# An antibody Fv on a helical face of Guided entry of tail-anchored proteins factor 1

The starting design was an antibody Fv modelled against a helical stretch of its target, Guided entry of tail-anchored proteins factor 1. All structures and outcomes here come from computation, and no affinity was measured.

Target sequence: LSRVFQKDADQETEMRTEIQNMKMELSTVSMMDEFARYARLERKINKMTDQLKTLGKKCKHVQQDCR

Starting design: VH: QVQLQESGPGLVAPSQSLSITCTVSGFSLTSYNVNWVRQPPGKGLEWLGMIFKSGGTAYNSALKSRLSISKDNSKSQVFLKMNSLHTDDTARYYCARGNFAGMDYWGQGTTVTVSS VL: DIVLTQSPASLSASVGETVTITCRASGNIEDFLAWYQQKQGKSPQLLVYYASKLADGVPSRFSGSGSGTQYSLKINSLQPDDFGSYYCQHTLILPLTFGGGTKLEIK

Predicted complex (target, then binder):
């Protein structure tokens, strides 16, 4: 089904928006006042950004074979 | 199954404070952000602020000094407080669930009239 | 703050027509743009997110497009149920902001 083949593209979109949502939250967190929380959120953003890069490569490969 | 419902005072006098409660069901406040949006009669939508799933808050720049958003995760409630009301704060007030897509579920809204 | 400018502010159209509503952002919002429909007396409902993705249950006659600072919502073959107000909203940075709205009326 076409919906099944679009699932990785929809996942990429969801990850991009979640990363942006976490960046918005990070902008409200003071590194001086809440260093541990800031660092944890920053690492989570970086990890998901790396996962997005991997998913982007997978989606391009799968899109070529999606029939 | 996802529902949000606002409960507020209806009529409030100028200079007083507004308190609105958003009660949610069908999802956890630890998993989703919640936004507050208002709409004056016959006018457009104005974002007031939000509370992140983690508990952090953000506010409309023009209203920040008068707004406070908090929540009780165990009661599934989000609270909006606005101080120093003016008649131009008359509006329908909504809470809306936020996720990757934006504000995907909205309450029906509660009308607040600021009048002496 | 990012300002979203919608045009037109109001629009009259007949059932069966195709209409396009635009949203211009004061800065690049990187496709972090949502569209909402609000029928008279009702709460807004999400139609489109990430510029072009349809929310669940939204008919395919709705479509979003655009990039950078220029975005559009297109409604093919208008139905009676489509009349109401439409708002764009960005999700790039805080504060979140809405466009001024477009009222779509039956001709």
């Amino acid at each position: 089904l076409s919906r099944v083949f679009q699932k990785d593209a929809d996942q990429e979109t969801e990850m991009r928006t979640e990363i942006q949502n976490m960046k918005m939250e990070l902008s409200t967190v003071s590194m001086m006042d809440e260093f541990a929380r800031y660092a944890r959120l920053e690492r989570k953003i970086n990890k998901m950004t790396d996962q997005l890069k991997t998913l982007g490569k997978k989606c391009k490969h799968v899109q070529q074979d999606c029939r | 199954q996802v529902q949000l419902q606002e409960s507020g005072p209806g009529l409030v006098a100028p200079s007083q404070s507004l308190s609105i409660t958003c009660t949610v069901s069908g999802f956890s406040l630890t998993s989703y952000n919640v936004n507050w949006v208002r709409q004056p009669p016959g006018k457009g939508l104005e974002w007031l602020g939000m509370i992140f799933k983690s508990g952090g808050t953000a506010y409309n720049s023009a209203l920040k000094s008068r707004l406070s958003i908090s929540k009780d995760n165990s009661k599934s409630q989000v609270f909006l407080k606005m101080n120093s009301l003016h008649t131009d704060d008359t509006a329908r007030y909504y809470c809306a669930r936020g996720n990757f897509a934006g504000m995907d579920y909205w309450g029906q809204g509660t009308t607040v009239t600021v009048s002496s | 703050d990012i300002v979203l400018t919608q045009s037109p502010a109001s629009l009259s159209a007949s059932v069966g027509e195709t209409v396009t509503i635009t949203c211009r952002a004061s800065g690049n919002i990187e496709d972090f743009l949502a569209w909402y429909q609000q029928k008279q007396g009702k709460s807004p409902q999400l139609l489109v997110y990430y510029a072009s993705k349809l929310a669940d249950g939204v008919p395919s006659r709705f479509s979003g497009s655009g990039s950078g600072t220029q975005y559009s919502l297109k409604i093919n073959s208008l139905q009676p149920d489509d009349f109401g107000s439409y708002y764009c909203q960005h999700t790039l940075i805080l504060p979140l902001t809405f466009g001024g709205g477009t009222k779509l009326e039956i001709k």

Numbering is sequential along each chain and follows no antibody scheme. Binder residues are marked VH or VL, and unmarked residues belong to the target.

At one end of the site, VL F32, VL Y50 and VL K53 together covered T13, R16, T17 and Q20. In the middle, VH F100 lay over E14, T17 and E18, while VH K53 formed a salt bridge with E18. VH N33 hydrogen-bonded to N21, and the backbone of VL L92 to Q20. At the other end, VH F52, VL L94 and VL L96 surrounded M24, and VH S54 hydrogen-bonded to E25 and R37.

Each round mutated the best design so far and was compared with it.

## The light chain around Q20 and the heavy chain near E25

Round 1 combined S to F at position 54 of VH with F to S at position 32 of VL. The serine had hydrogen-bonded to E25 and R37, and the phenylalanine had rested against R16, T17 and Q20. The variant's predicted binding underperformed the starting design, which was retained. No reliable pose emerged, so neither the new contacts nor each mutation's share of the loss could be established.

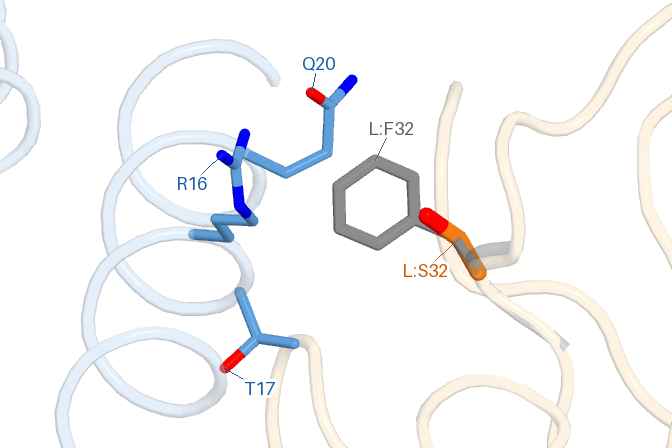
F to S at VL position 32, overlaid on the earlier design's pose near R16, T17 and Q20, with the old side chain gray, the new one orange and target residues blue. Only one of the repeated predictions is pictured each time, with dashes for its possible hydrogen bonds; the text goes by what most predictions agree on, which may be fewer bonds.

Round 2 made only F to S at position 32 of VL, removing the ring from R16, T17 and Q20. Predicted binding went down, and the mutation was dropped. Serine hydrogen-bonded to Q20 but left the other residues uncovered, and VH F100 shifted from E14 and T17 toward Q20, N21 and M24. A small polar group probably could not replace the ring's broad surface.

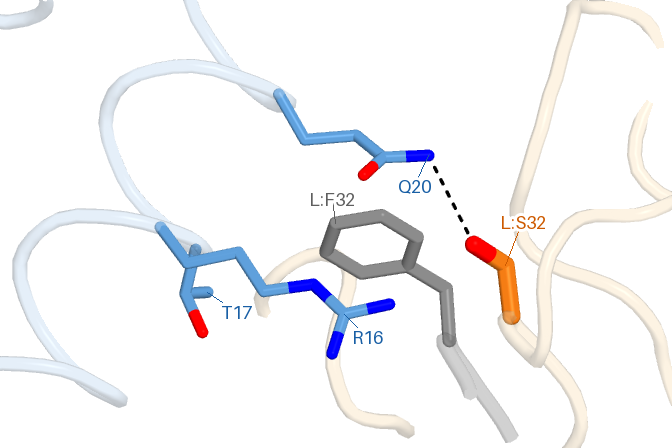
F to S at VL position 32, with target R16, T17 and Q20.

Round 3 paired L to F at position 92 with I to V at position 93, both in VL. The leucine's backbone had hydrogen-bonded to Q20, and the isoleucine had only grazed M24. Modelled binding was stronger in this variant, which became the best design so far. VL F92 kept the hydrogen bond and also packed against Q20, while VL V93 remained peripheral. A ring against the glutamine is a plausible source of the gain, but the mutations were not tested separately.

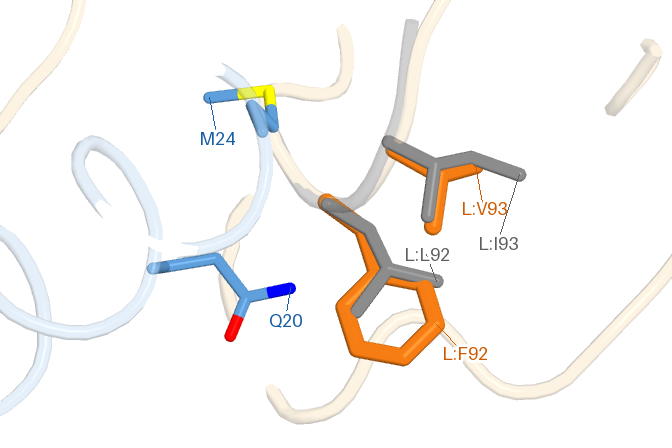
L to F at VL position 92 and I to V at VL position 93, with target Q20 and M24.

## The aromatic residues flanking the site

Round 4 introduced F to Y at position 52 of VH and Y to N at position 50 of VL. The phenylalanine had lain against M24 and E25, and the tyrosine against T13 and T17. Swapped in together, they impaired predicted binding and were discarded. VH Y52 stayed against E25 and hydrogen-bonded to its backbone, but lost M24. VL N50 kept T13 and hydrogen-bonded to T17. The new polar contacts may not have made up for lost packing, though either mutation could have been responsible.

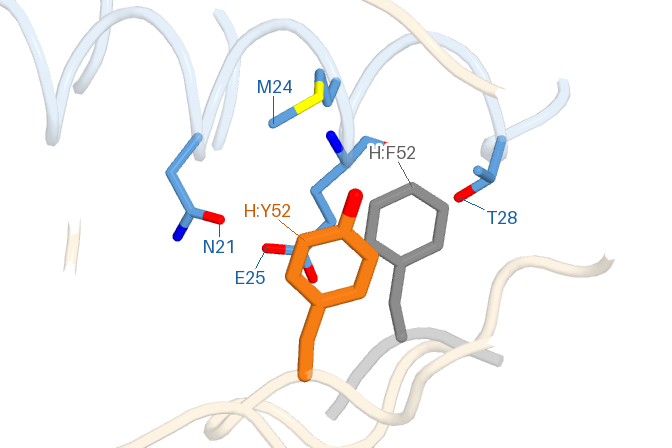
F to Y at VH position 52, with target N21, M24, E25 and T28.

Round 5 tested F to N at position 52 of VH, again where the ring met M24 and E25. Taken alone, this mutation was predicted to make binding far less tight, and it was set aside. The variant had no dependable pose. Asparagine is small and polar, so it was probably a poor substitute for a ring against the hydrophobic methionine.

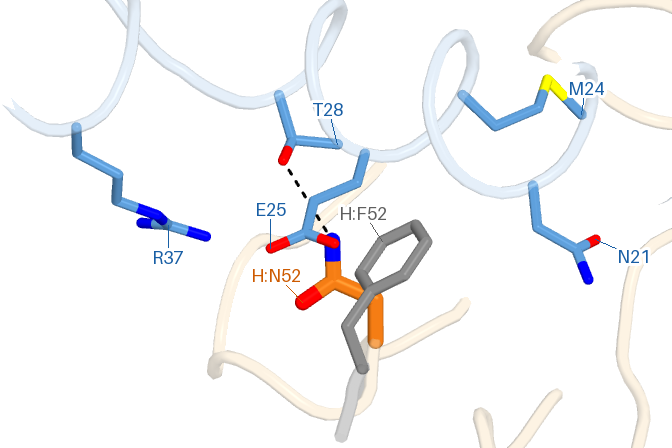
F to N at VH position 52, with target N21, M24, E25, T28 and R37.

## CDR-H3 over the middle of the helix

Round 6 made F to K at position 100 of VH, where the ring had been touching T17 and E18. The model expected binding to rise, and the lysine was carried forward. It packed against T17 alone, so direct contacts did not explain the gain. A positive charge may have suited the neighborhood of E14 and E18, although the lysine formed no salt bridge.

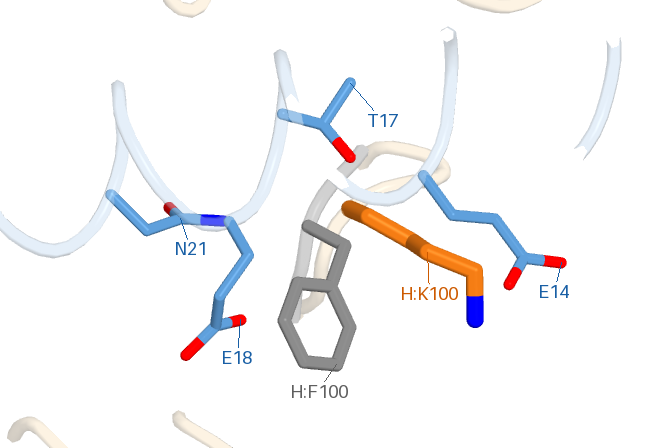
F to K at VH position 100, with target E14, T17, E18 and N21.

Round 7 made G to Y at position 98 of VH, where glycine had no consistent contact with the target. The variant outperformed the best design so far in predicted binding and took its place. VH Y98 lay against N21, and VH A101 took over the T17 contact from VH K100. The ring probably filled space that glycine, having no side chain, had left empty.

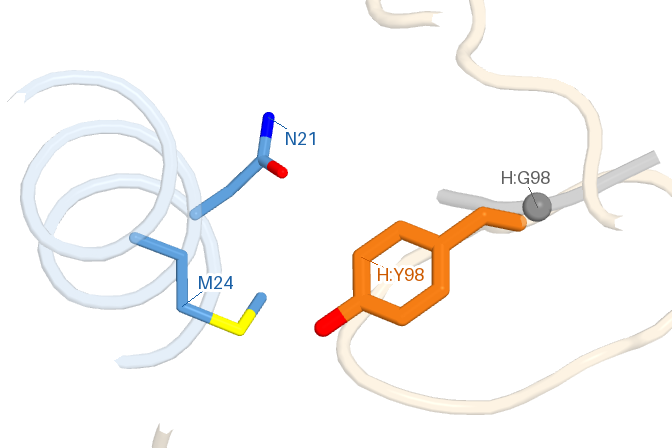
G to Y at VH position 98, with target N21 and M24.

## CDR-L1 and CDR-L2 along T13 to Q20

Round 8 made K to R at position 53 of VL, whose lysine had rested on T13. Predicted binding stayed put, and the lysine was kept. Arginine left T13 to pack against D10 and form a salt bridge with it. This looked like an even trade, perhaps because salt bridges at the edge of an interface compete with water.

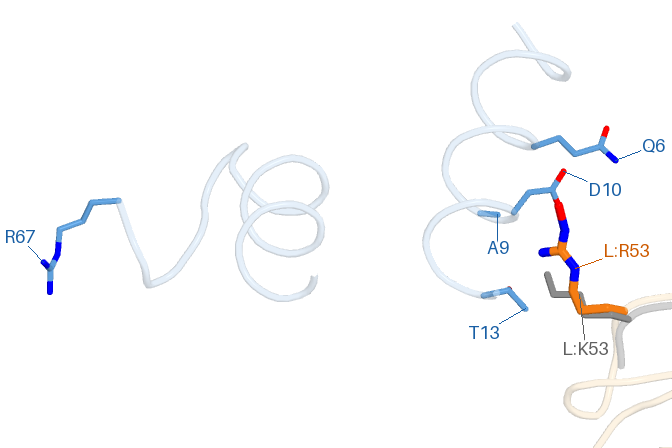
K to R at VL position 53, with target Q6, A9, D10, T13 and R67.

Round 9 made F to Y at position 32 of VL, adding a hydroxyl to the ring that spanned R16, T17 and Q20. The modelled association was weaker, so phenylalanine stayed. Tyrosine hydrogen-bonded to the backbone of R16 but packed only on Q20. VL Y50 also lost T17, and VH K100 lost a contact with E14. Accommodating the hydroxyl may have displaced the ring and unsettled its neighbors.

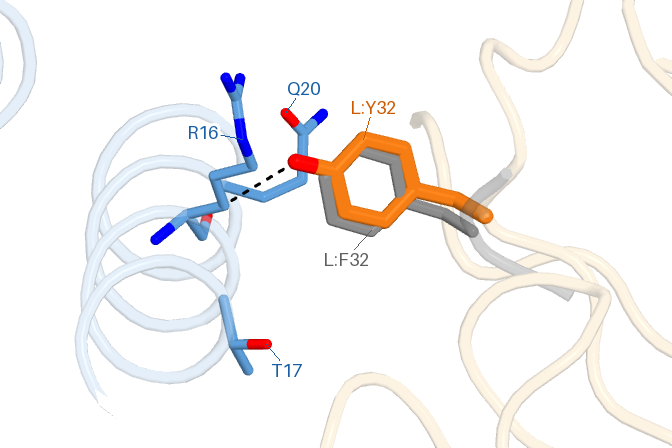
F to Y at VL position 32, with target R16, T17 and Q20.

Round 10 tried F to L at position 32 of VL, against the same R16, T17 and Q20. The swap reduced predicted binding and was not kept. Leucine reached only Q20. VH Y98 gained T17 and M24, but VH A101 and VL Y50 both lost T17. Hydrophobicity alone seemed insufficient without the ring's flat shape and reach.

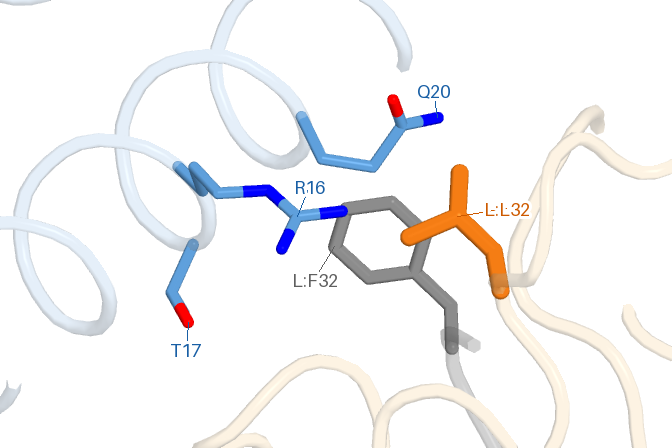
F to L at VL position 32, with target R16, T17 and Q20.

Round 11 made Y to L at position 50 of VL, where tyrosine had covered T13, R16 and T17. The variant was predicted to bind about as tightly as the best design so far, which was retained. Leucine held both threonines, and as it gave up R16, VL E30 gained a backbone hydrogen bond to that residue. Nonpolar contact with the threonines apparently did not require a ring.

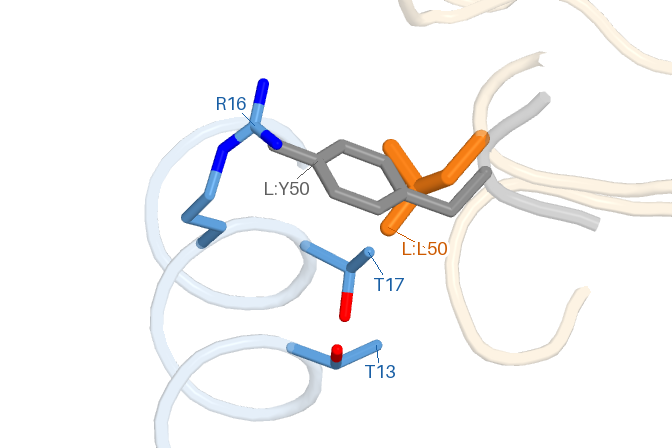
Y to L at VL position 50, with target T13, R16 and T17.

Round 12 made F to Q at position 32 of VL, placing a flexible amide where the ring had met R16, T17 and Q20. Binding was expected to fall, and the mutation was dropped. Glutamine packed only on Q20. VL Y50 gained hydrogen bonds to T17, but CDR-H3 lost contacts with E14, T17 and N21. Like serine, tyrosine and leucine, glutamine gave up packing on R16 and T17, the likeliest shared cause of their losses.

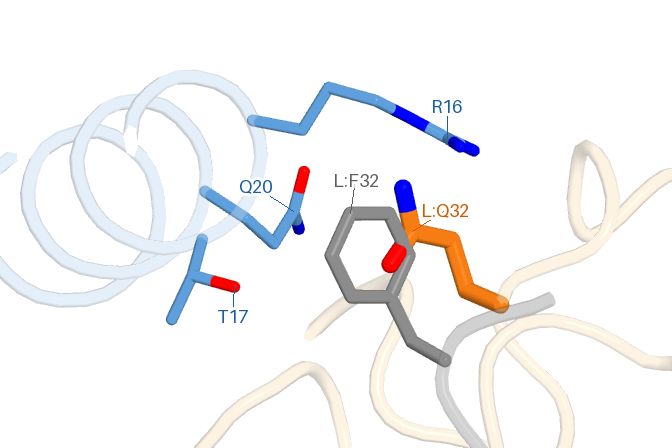
F to Q at VL position 32, with target R16, T17 and Q20.

## The CDR3 loops and their CDR2 neighbors

Round 13 made A to N at position 101 of VH, where alanine had sat against T17. The variant fell short of the best design so far in predicted binding and was discarded. Asparagine only brushed E14 and T17. VH K100 picked up T17 and E18, but VH K53 lost its salt bridge and VH Y98 left N21. The larger, polar side chain probably fitted poorly and shifted the loop.

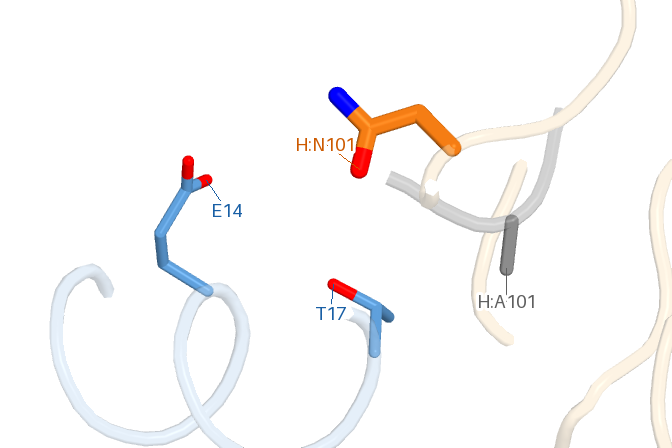
A to N at VH position 101, with target E14 and T17.

Round 14 made T to G at position 91 of VL, a residue only marginally in contact with Q20 and M24. Predicted binding stayed level, and threonine remained. Glycine was equally peripheral. VH K100 gained T17 and VL L96 gained M24, while VH Y98 lost N21, shifts that may have offset one another.

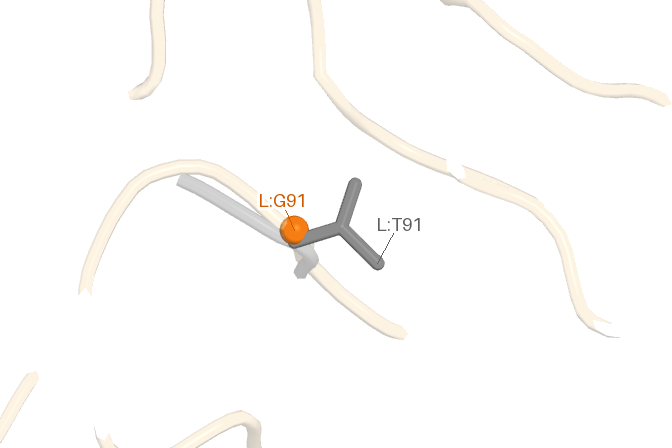
T to G at VL position 91, with no target residue close enough to draw.

Round 15 combined F to A at position 52 of VH with K to M at position 53 of VL. The phenylalanine had packed on M24 and E25, and the lysine on T13. Computed binding was weaker, and neither mutation was kept. VL M53 still met T13, whereas VH A52 reached only E25, and VH Y98 picked up M24. Losing the ring was the likelier cause, though removing the lysine's charge could also have mattered.

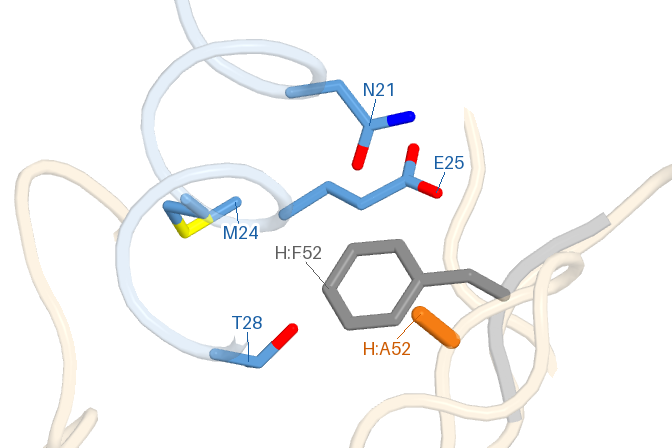
F to A at VH position 52, with target N21, M24, E25 and T28.

Round 16 made T to S at position 91 of VL, on the fringe of Q20 and M24. The swap did not appreciably alter predicted binding and was not adopted. Serine made the same slight contacts, suggesting that threonine's methyl group contributed little.

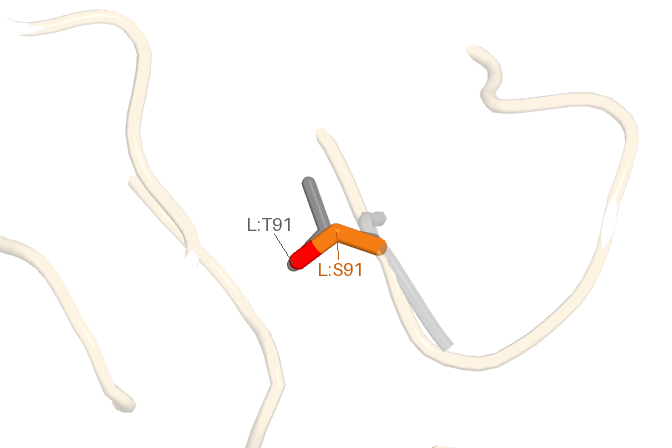
T to S at VL position 91, with no target residue close enough to draw.

Round 17 paired F to Y at position 52 of VH with T to I at position 91 of VL. The phenylalanine had covered M24 and E25, while the threonine had scarcely reached Q20 and M24. This variant was predicted to bind less tightly and was set aside. VL I91 stayed peripheral, and VH Y52 again traded M24 for a hydrogen bond to the E25 backbone. VL K53 gained a salt bridge with D10, but VL Y50 lost R16 and T17. The repeated loss of M24 cast suspicion on the tyrosine, although it was never tested alone.

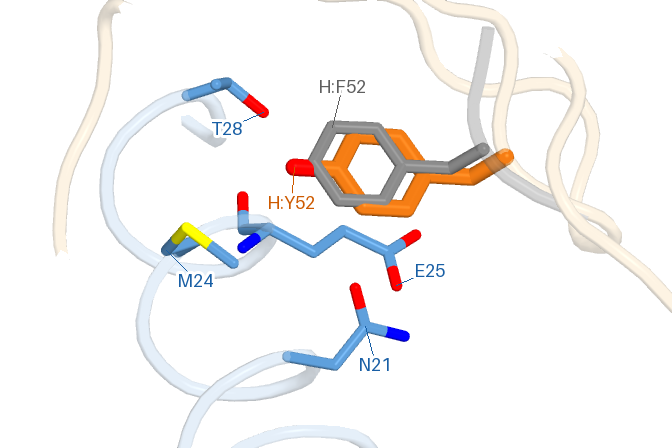
F to Y at VH position 52, with target N21, M24, E25 and T28.

Round 18 made T to A at position 91 of VL, again at the margin of Q20 and M24. The model expected binding to hold, and threonine stayed. Alanine hardly touched the target, while VH K100 gained T17 and VL L96 gained M24. As with glycine and serine, a smaller residue probably cost little because this position carried so little of the interface.

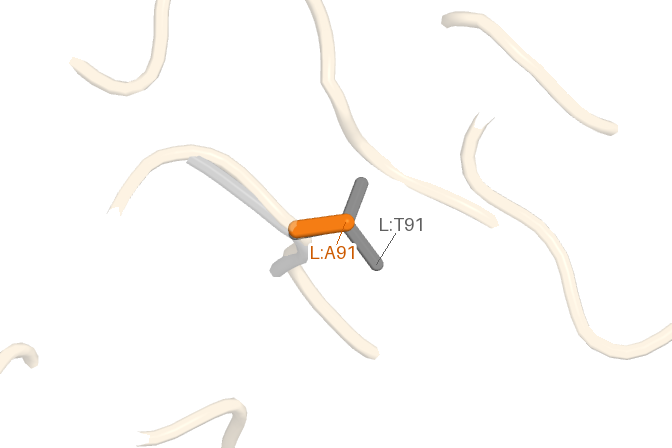
T to A at VL position 91, with no target residue close enough to draw.

## The whole interface

The best design overall came from round 7. It carried L to F at position 92 and I to V at position 93 of VL, with G to Y at position 98 and F to K at position 100 of VH. Its predicted binding was far better than the starting design's, and its interface was modelled with confidence.

Final design: VH: QVQLQESGPGLVAPSQSLSITCTVSGFSLTSYNVNWVRQPPGKGLEWLGMIFKSGGTAYNSALKSRLSISKDNSKSQVFLKMNSLHTDDTARYYCARYNKAGMDYWGQGTTVTVSS VL: DIVLTQSPASLSASVGETVTITCRASGNIEDFLAWYQQKQGKSPQLLVYYASKLADGVPSRFSGSGSGTQYSLKINSLQPDDFGSYYCQHTFVLPLTFGGGTKLEIK

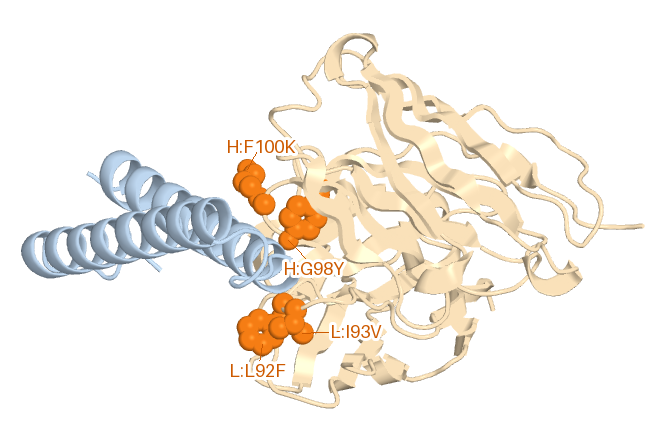
The final complex, with the target pale blue, the binder pale orange and side chains that differ from the start as orange spheres.

The predictions favored broad packing along the helix, with phenylalanine at VL 32 across R16, T17 and Q20, and at VH 52 against M24 and E25. Between them, they favored tyrosine at VH 98 against N21, lysine at VH 100 near the acidic E14, and a small alanine at VH 101 against T17. Phenylalanine at VL 92 added packing on Q20, though its benefit was seen only together with valine at VL 93.

The final model also retained VL L94 against M24 and the polar links from VH N33 to N21, VH K53 to E18 and VH S54 to E25, none of which was tested alone. The predictions allowed tyrosine or leucine at VL 50, lysine or arginine at VL 53, and several small residues at VL 91. They argued against replacing the phenylalanines at VL 32 and VH 52, putting asparagine at VH 101, or giving up packing to gain a hydrogen bond.